# Nanobody variants against an HPt domain-containing protein

The target is an HPt domain-containing protein from Gammaproteobacteria, possibly a single domain of it.

Target sequence: MRTFDLTAALGDRANQPEISRLLVAQLMTSNNEDTRKLRRAQEREQTQELNELAHRLAGMASLIHAHAVERACHQLEIACGESSVRKLADAVDDLVTALGELQCELHDWMTMTAPQGTAKS

Starting nanobody (VHH): QVQLVESGGGLAKPGGSLRLSCVATGTISNFNFMGWYRQAPGKDRELVAEISRERSTSYADSVKGRFTISRDDAKNAVYLQMSDLKSEDTAVYYCNIYTRRYGVTSRNAEEYWGQGTRVTVSS

Predicted starting complex, target first:
């Protein structure tokens, strides 16, 4: 299971649930969009776009200590500089897998921290 | 069990041509990539060419424009057409098949290697 750390990104503001939930919601939306962009860039063989996406995602992952995503981003950047279609495909697939695991953890965090009074059904 | 049977190696003159073939025996579900590697005496094994199921290819810089990889999925075969051969192409050539299930990380991939076929280019 992947971990992340909102205190690393927010400092003392991580104790404010409204701010933390806003960050997590933004991350979940952005990660869904980036997963789609990664698959489109892969399909279209746009290696420069893959590299740019990996670089930006590495920055996000570093900020929240999502180490598995960060490592997968760095491996994709390396693969973009090599001339192997296999290594590039593996690196994209590994990054998408790591993002999916992070999305599950973010979703679980949102569920566990839901405000009191949220309707049950 | 999967076995790779290579053929087509041998002796060639500079500027000549050879065609390497590799046929997989047994059942391999969901191939992702087939390829050729080579190893010259005293050197590390290097990628020569590889091809995906979707026919995306990559080549070593030293062989671009001279070598062409292709595959025939009905025969479970991969081919390397080598043209304009040079003495530095002398090596043992290895067939490679790399496969993984979708959604599984690359650490769980399976890789199969042939025994190698020798190519010698000499005047």
């Amino acid at each position: 299971m992947r971990t992340f750390d909102l205190t690393a990104a927010l400092g003392d503001r991580a104790n404010q649930p409204e701010i933390s939930r806003l960050l997590v919601a933004q991350l979940m939306t952005s990660n869904n969009e980036d997963t789609r962009k990664l698959r489109r860039a892969q399909e279209r063989e746009q290696t420069q776009e893959l590299n740019e996406l990996a670089h930006r995602l590495a920055g996000m992952a570093s900020l929240i200590h999502a180490h598995a995503v960060e490592r997968a981003c760095h491996q994709l950047e390396i693969a973009c500089g090599e001339s192997s279609v296999r290594k590039l495909a593996d690196a994209v697939d590994d990054l998408v897998t790591a993002l999916g695991e992070l999305q599950c953890e973010l979703h679980d965090w949102m569920t566990m921290t839901a405000p009191q009074g949220t309707a049950k059904s | 069990q999967v076995q790779l049977v290579e053929s087509g190696g041998g002796l060639a003159k500079p500027g000549g041509s050879l065609r390497l073939s590799c046929v997989a025996t047994g059942t391999i579900s969901n191939f992702n990539f087939m390829g050729w590697y080579r190893q010259a005496p005293g050197k590390d094994r290097e990628l020569v060419a590889e091809i995906s199921r979707e026919r995306s290819t990559s080549y070593a810089d030293s062989v671009k424009g001279r070598f062409t990889i292709s595959r025939d999925d009905a025969k479970n075969a991969v081919y390397l057409q080598m043209s304009d051969l040079k003495s530095e192409d002398t090596a043992v050539y290895y067939c490679n098949i790399y496969t993984r299930r979708y959604g599984v990380t690359s650490r769980n991939a399976e890789e199969y290697w042939g025994q190698g076929t020798r190519v010698t280019v000499s005047s």

The site is mostly helical and includes target R39, Q42, V85, R86, A89, D90, D93, D94, T97 and E101, with E45, S83 and S84 in loops. Residues are numbered sequentially along each chain, not by an antibody scheme. All structures and outcomes here are computed predictions, and no binding was measured. Every mutation is in the binder, and each variant is built on and compared with the baseline, the best design so far.

## 1. S58->A

S58->A scores far below the baseline. In CDR2, S58 hydrogen-bonds to the backbone of target S83 and V85 and rests against S84 and V85. The alanine variant has no reliable pose, suggesting that the serine hydroxyl helps anchor the binder.

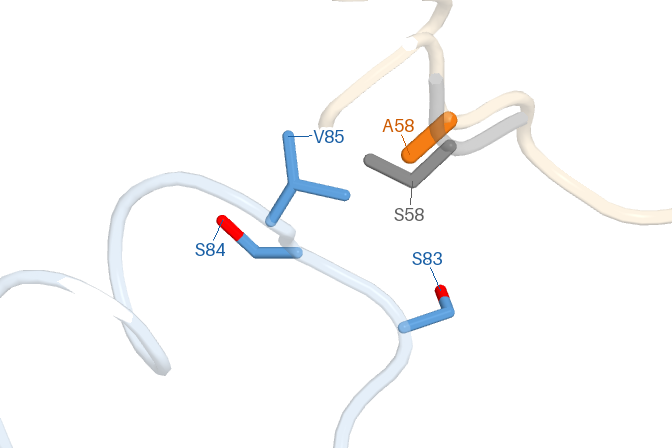
S58->A beside target S83, S84 and V85, with the old side chain gray, the new one orange and target residues blue. These views use one predicted model apiece and draw its polar contacts as dashes; only those that persist from model to model count as bonds in the text.

## 2. F33->E, Y59->S, N96->T

Together, F33->E, Y59->S and N96->T underperform badly in silico. F33 in CDR1 covers target V85, R86 and A89, Y59 in CDR2 grazes S83, and N96 in CDR3 hydrogen-bonds to R86. The variant cannot be placed with confidence. A charge on this partly nonpolar patch may be costly, but no mutation is isolated.

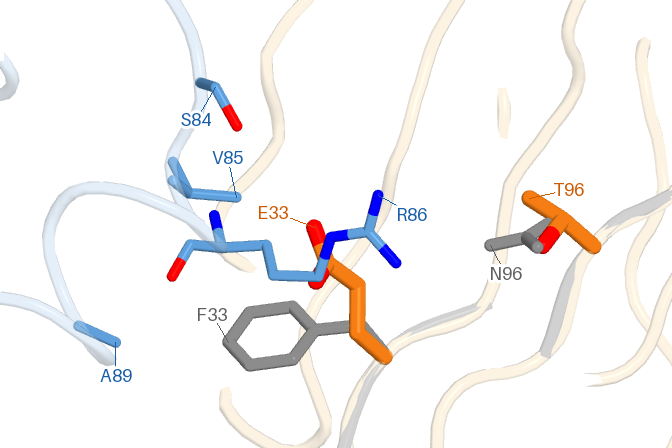
F33->E and N96->T overlaid on the earlier pose, with target S84, V85, R86 and A89.

## 3. S56->T

S56->T is predicted to diminish binding. S56 in CDR2 hydrogen-bonds to target E45. Threonine keeps a hydroxyl, yet the pose becomes uncertain, perhaps because its added methyl group fits poorly.

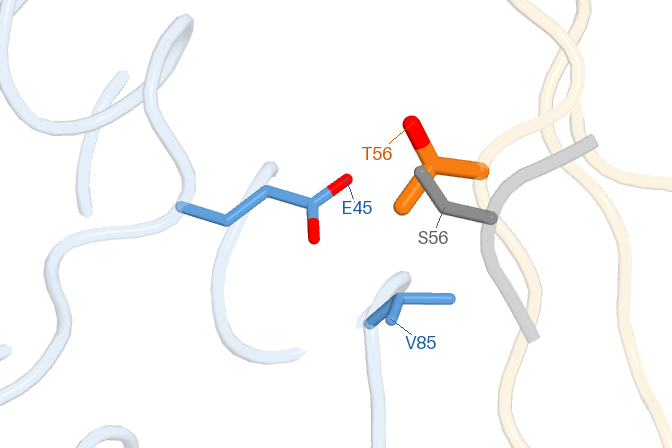
S56->T with target E45 and V85.

## 4. R100->K, V104->A, T105->H

With R100->K, V104->A and T105->H in CDR3, the modelled interaction gets stronger. R100 forms salt bridges with target D90 and D94, whereas K100 pairs with D90 and D93. A104 brushes D93, D94 and T97, where valine had no lasting contact. H105 lies against D94 and T97, where threonine only skimmed D94. Binder R107 also gains a salt bridge to target E101.

The loop appears to fit the acidic helix better, although this variant cannot apportion the credit. All three mutations enter the baseline.

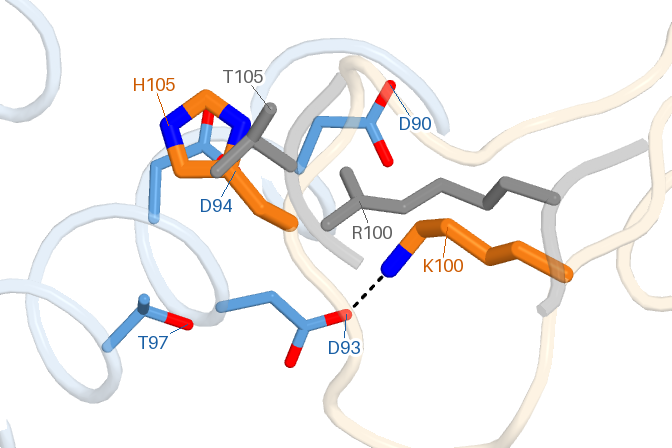
R100->K and T105->H with target D90, D93, D94 and T97.

## 5. S56->G, Y59->F, N96->I

The combination of S56->G, Y59->F and N96->I falls far below the baseline. Binder S56, which now also touches target V85, loses the hydroxyl that bonds to E45. Isoleucine cannot reproduce the N96 side-chain bond to R86, while Y59 has only a faint contact with S83 to lose. No dependable pose emerges, and either lost hydrogen bond could contribute.

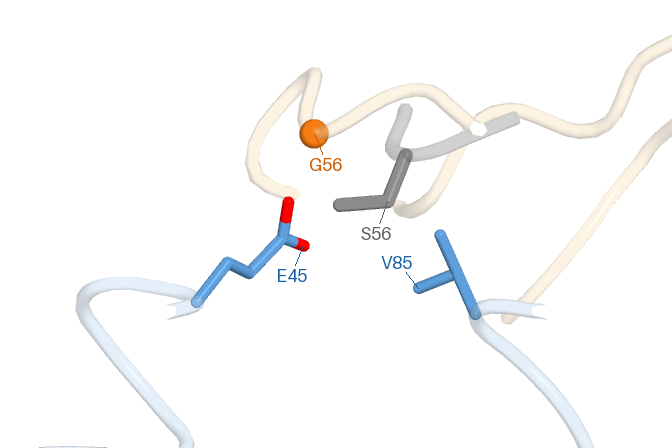
S56->G with target E45 and V85.

## 6. S56->L

S56->L is predicted to diminish binding sharply. Leucine packs against target E45 and V85 but cannot make serine's hydrogen bond. In CDR3, H105 loses its packing on target D94 and T97, and S106 loses its backbone bond to D94. Extra bulk in CDR2 may therefore shift the whole binder.

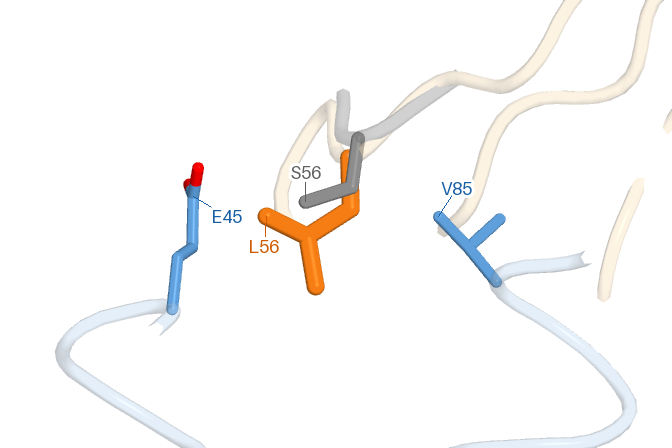
S56->L with target E45 and V85.

## 7. G103->R

G103->R scores far below the baseline. This CDR3 glycine sits at the fringe of target R39, D93 and T97. Although arginine might pair with D93, the variant finds no convincing pose. The loop may need glycine's small size or backbone freedom.

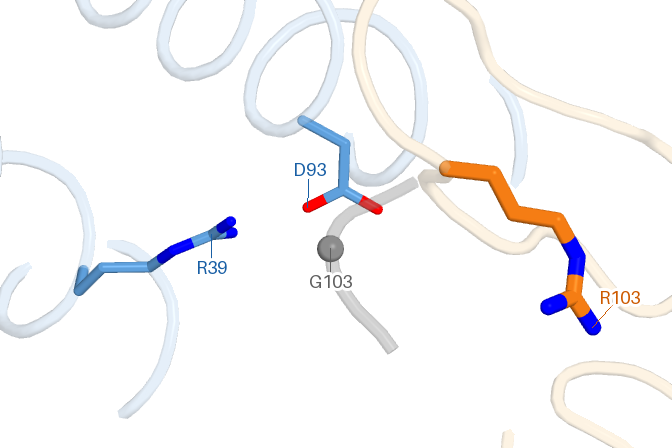
G103->R overlaid on the earlier pose, with target R39 and D93.

## 8. T99->D

T99->D outperforms the baseline in silico and is carried forward. Neither residue at this CDR3 position makes a persistent target contact, so the contacts do not explain the gain. An effect on loop shape is one possibility.

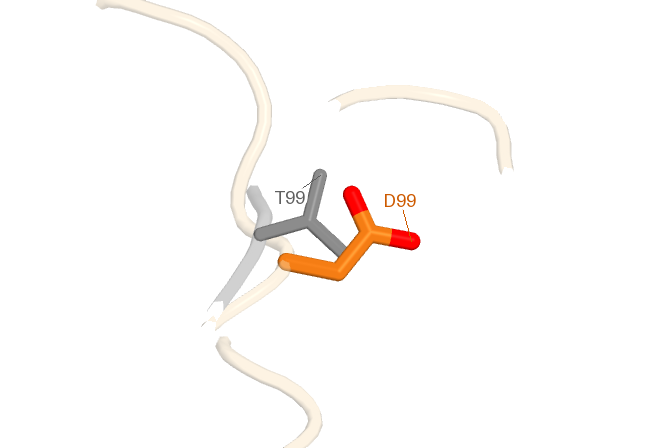
T99->D, with no target residue close enough to be drawn.

## 9. F33->L, Y59->H, S106->D

With F33->L, Y59->H and S106->D, the modelled interaction gets much weaker and the pose is unresolved. Leucine replaces the ring over target V85, R86 and A89, and histidine alters a marginal contact with S83. S106 in CDR3 packs against target D90 and hydrogen-bonds to D94, so aspartate there could be repelled. The individual effects cannot be separated.

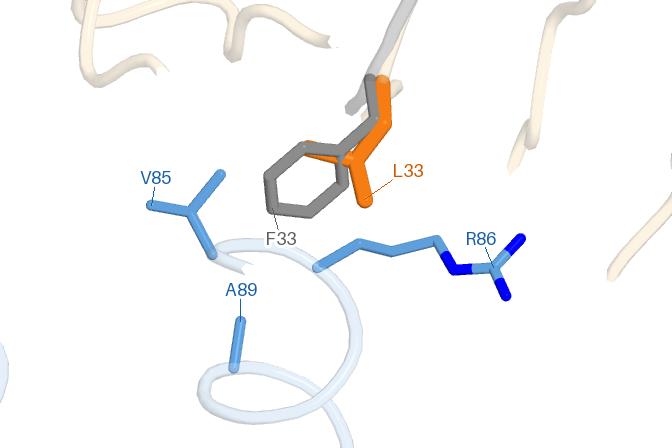
F33->L overlaid on the earlier pose, with target V85, R86 and A89.

## 10. G103->F

G103->F underperforms by a wide margin in silico. Phenylalanine makes no stable target contact, giving up even glycine's light touch on R39, D93 and T97. Both a charged and an aromatic replacement fare poorly, which points to size or backbone geometry as the constraint.

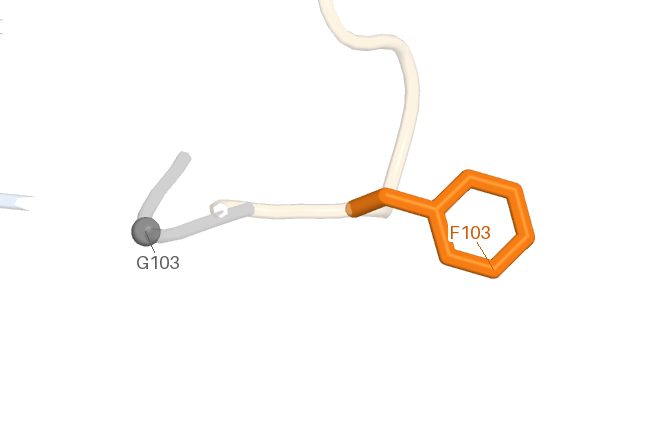
G103->F with the old binder overlaid on the new pose and no target residue close enough to be drawn.

## 11. Y102->V

Y102->V scores about level with the baseline, which is retained. The CDR3 tyrosine only grazes target R39 and Q42, and valine has no regular contact. This edge of the interface seems to contribute little.

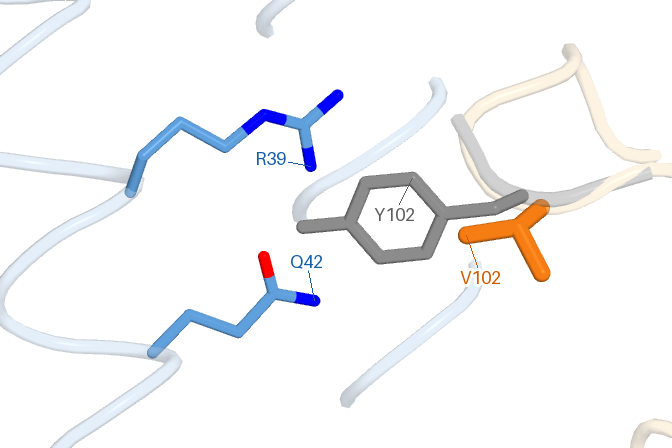
Y102->V with target R39 and Q42.

## 12. E54->P, G103->R, A104->V

E54->P, G103->R and A104->V are jointly predicted to diminish binding greatly. E54 in CDR2 has no consistent target contact, G103 skirts target R39, D93 and T97, and A104 brushes D93 and D94. The variant's placement is uncertain. G103->R was already damaging alone and may suffice to explain the result.

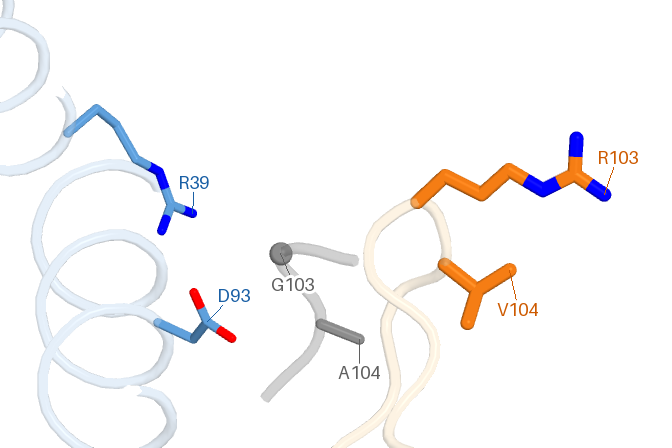
G103->R and A104->V overlaid on the earlier pose, with target R39 and D93.

## 13. F33->V, Y98->N, G103->T

The variant carrying F33->V, Y98->N and G103->T scores far below the baseline. It removes the F33 ring from target V85, R86 and A89, along with the CDR3 tyrosine that packs against R86 and D90 and hydrogen-bonds to D90. It also adds a branched side chain at binder position 103. Any of these could account for the lack of a reliable pose.

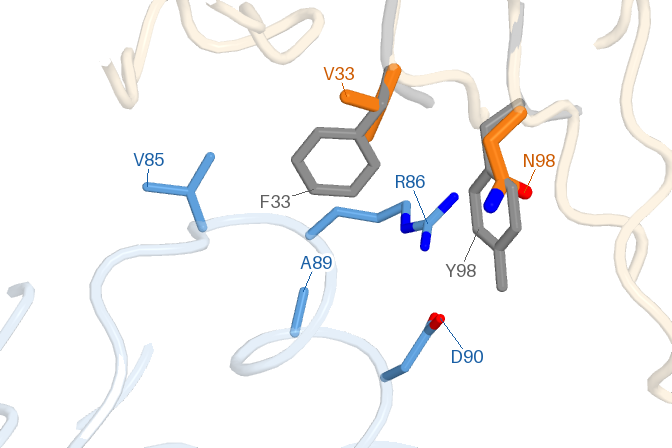
F33->V and Y98->N overlaid on the earlier pose, with target V85, R86, A89 and D90.

## 14. F33->Y

F33->Y leaves predicted binding essentially unchanged and is not adopted. Tyrosine still covers target V85 and R86, though no longer A89. The ring appears to preserve the main packing, while the hydroxyl gains no hydrogen bond to the target.

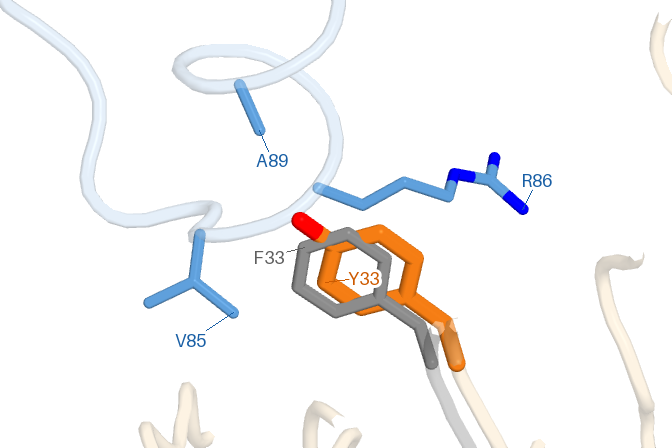
F33->Y with target V85, R86 and A89.

## 15. K100->R

Reverting K100->R makes the modelled interaction much weaker. Lysine bridges target D90 and D93. Arginine bridges D90 and D94, and also packs against D90 and bonds to its backbone. However, binder H105 loses its packing on D94, and R107 loses its salt bridge to E101.

The charge is the same, so the bulkier guanidinium group probably displaces the rest of the loop. This isolates a preference for lysine in the current baseline and suggests that it contributed to the gain in variant 4.

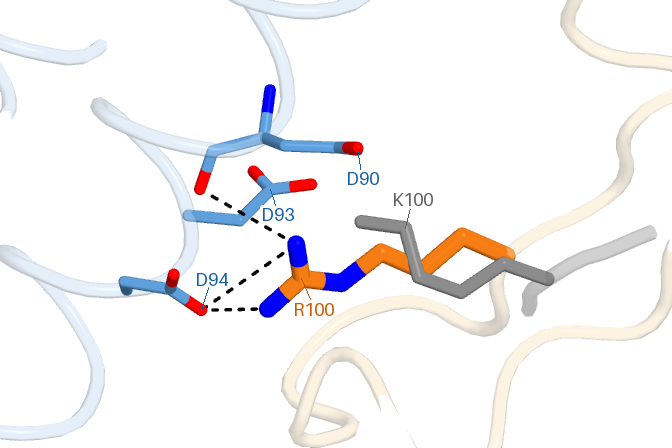
K100->R with target D90, D93 and D94.

## 16. F33->N, H105->L, R107->L

Combined, F33->N, H105->L and R107->L underperform severely in silico. Asparagine removes the aromatic cover from target V85, R86 and A89. The leucines can supply neither the hydrogen bond that H105 now makes to D94 nor the R107 salt bridge to E101. No trustworthy pose remains, and the cause cannot be narrowed to one position.

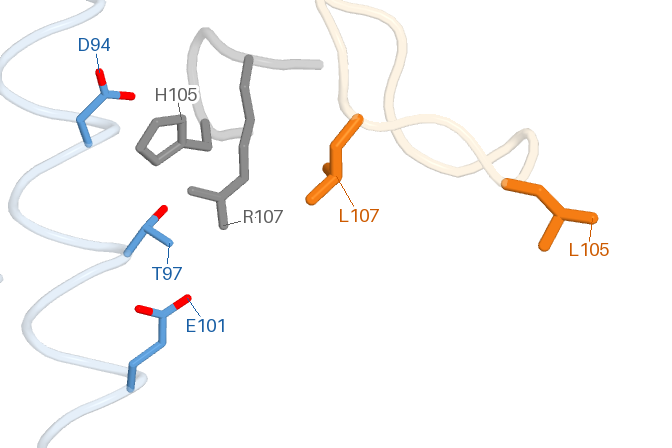
H105->L and R107->L overlaid on the earlier pose, with target D94, T97 and E101.

## 17. S56->L, H105->G, E111->D

S56->L, H105->G and E111->D together score far below the baseline. L56 again trades the hydrogen bond to target E45 for packing on E45 and V85. G105 only skims D94 and T97, without histidine's hydrogen bond, and binder R107 loses its link to E101. In CDR3, D111 keeps glutamate's salt bridge to target R86. S56->L was harmful alone, so the cost of the other mutations is unclear.

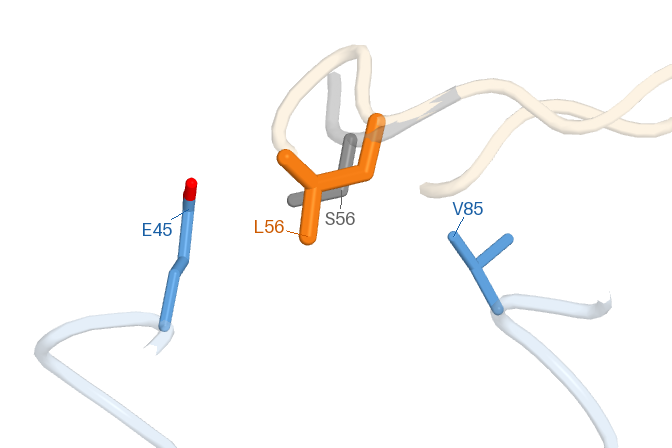
S56->L with target E45 and V85.

## Best design and interface preferences

The best design is variant 8, carrying T99->D, R100->K, V104->A and T105->H. It scores far above the starting nanobody, with a moderately confident predicted interface.

Final sequence: QVQLVESGGGLAKPGGSLRLSCVATGTISNFNFMGWYRQAPGKDRELVAEISRERSTSYADSVKGRFTISRDDAKNAVYLQMSDLKSEDTAVYYCNIYDKRYGAHSRNAEEYWGQGTRVTVSS

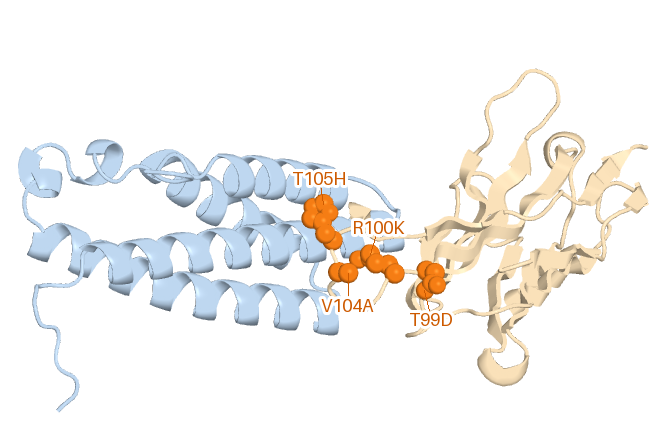
The final complex, with the target pale blue, the binder pale orange and side chains that differ from the start as orange spheres.

Around target S83 to R86 and E45, the predictions favor small hydroxyl side chains, specifically serine at binder positions 56 and 58. Binder E50 hydrogen-bonds to S84 and the backbone of V85 and R86, though it was never varied, and E111 pairs with R86. Phenylalanine or tyrosine at position 33 covers V85 and R86, and Y98 spans R86 and D90. Nonaromatic replacements at these two positions fared poorly, but only in combinations.

Along the acidic helix, the predictions favor positive charges and hydrogen-bond donors: binder K100 for target D90 and D93, H105 and S106 for D94, and R107 for E101. Of these, only K100 was tested alone. D99 is favored without a direct contact, and position 102 tolerates valine.

The changes to avoid, according to the predictions, are enlarging S56, removing the S58 hydroxyl, putting a bulky residue in place of G103 and restoring arginine at position 100.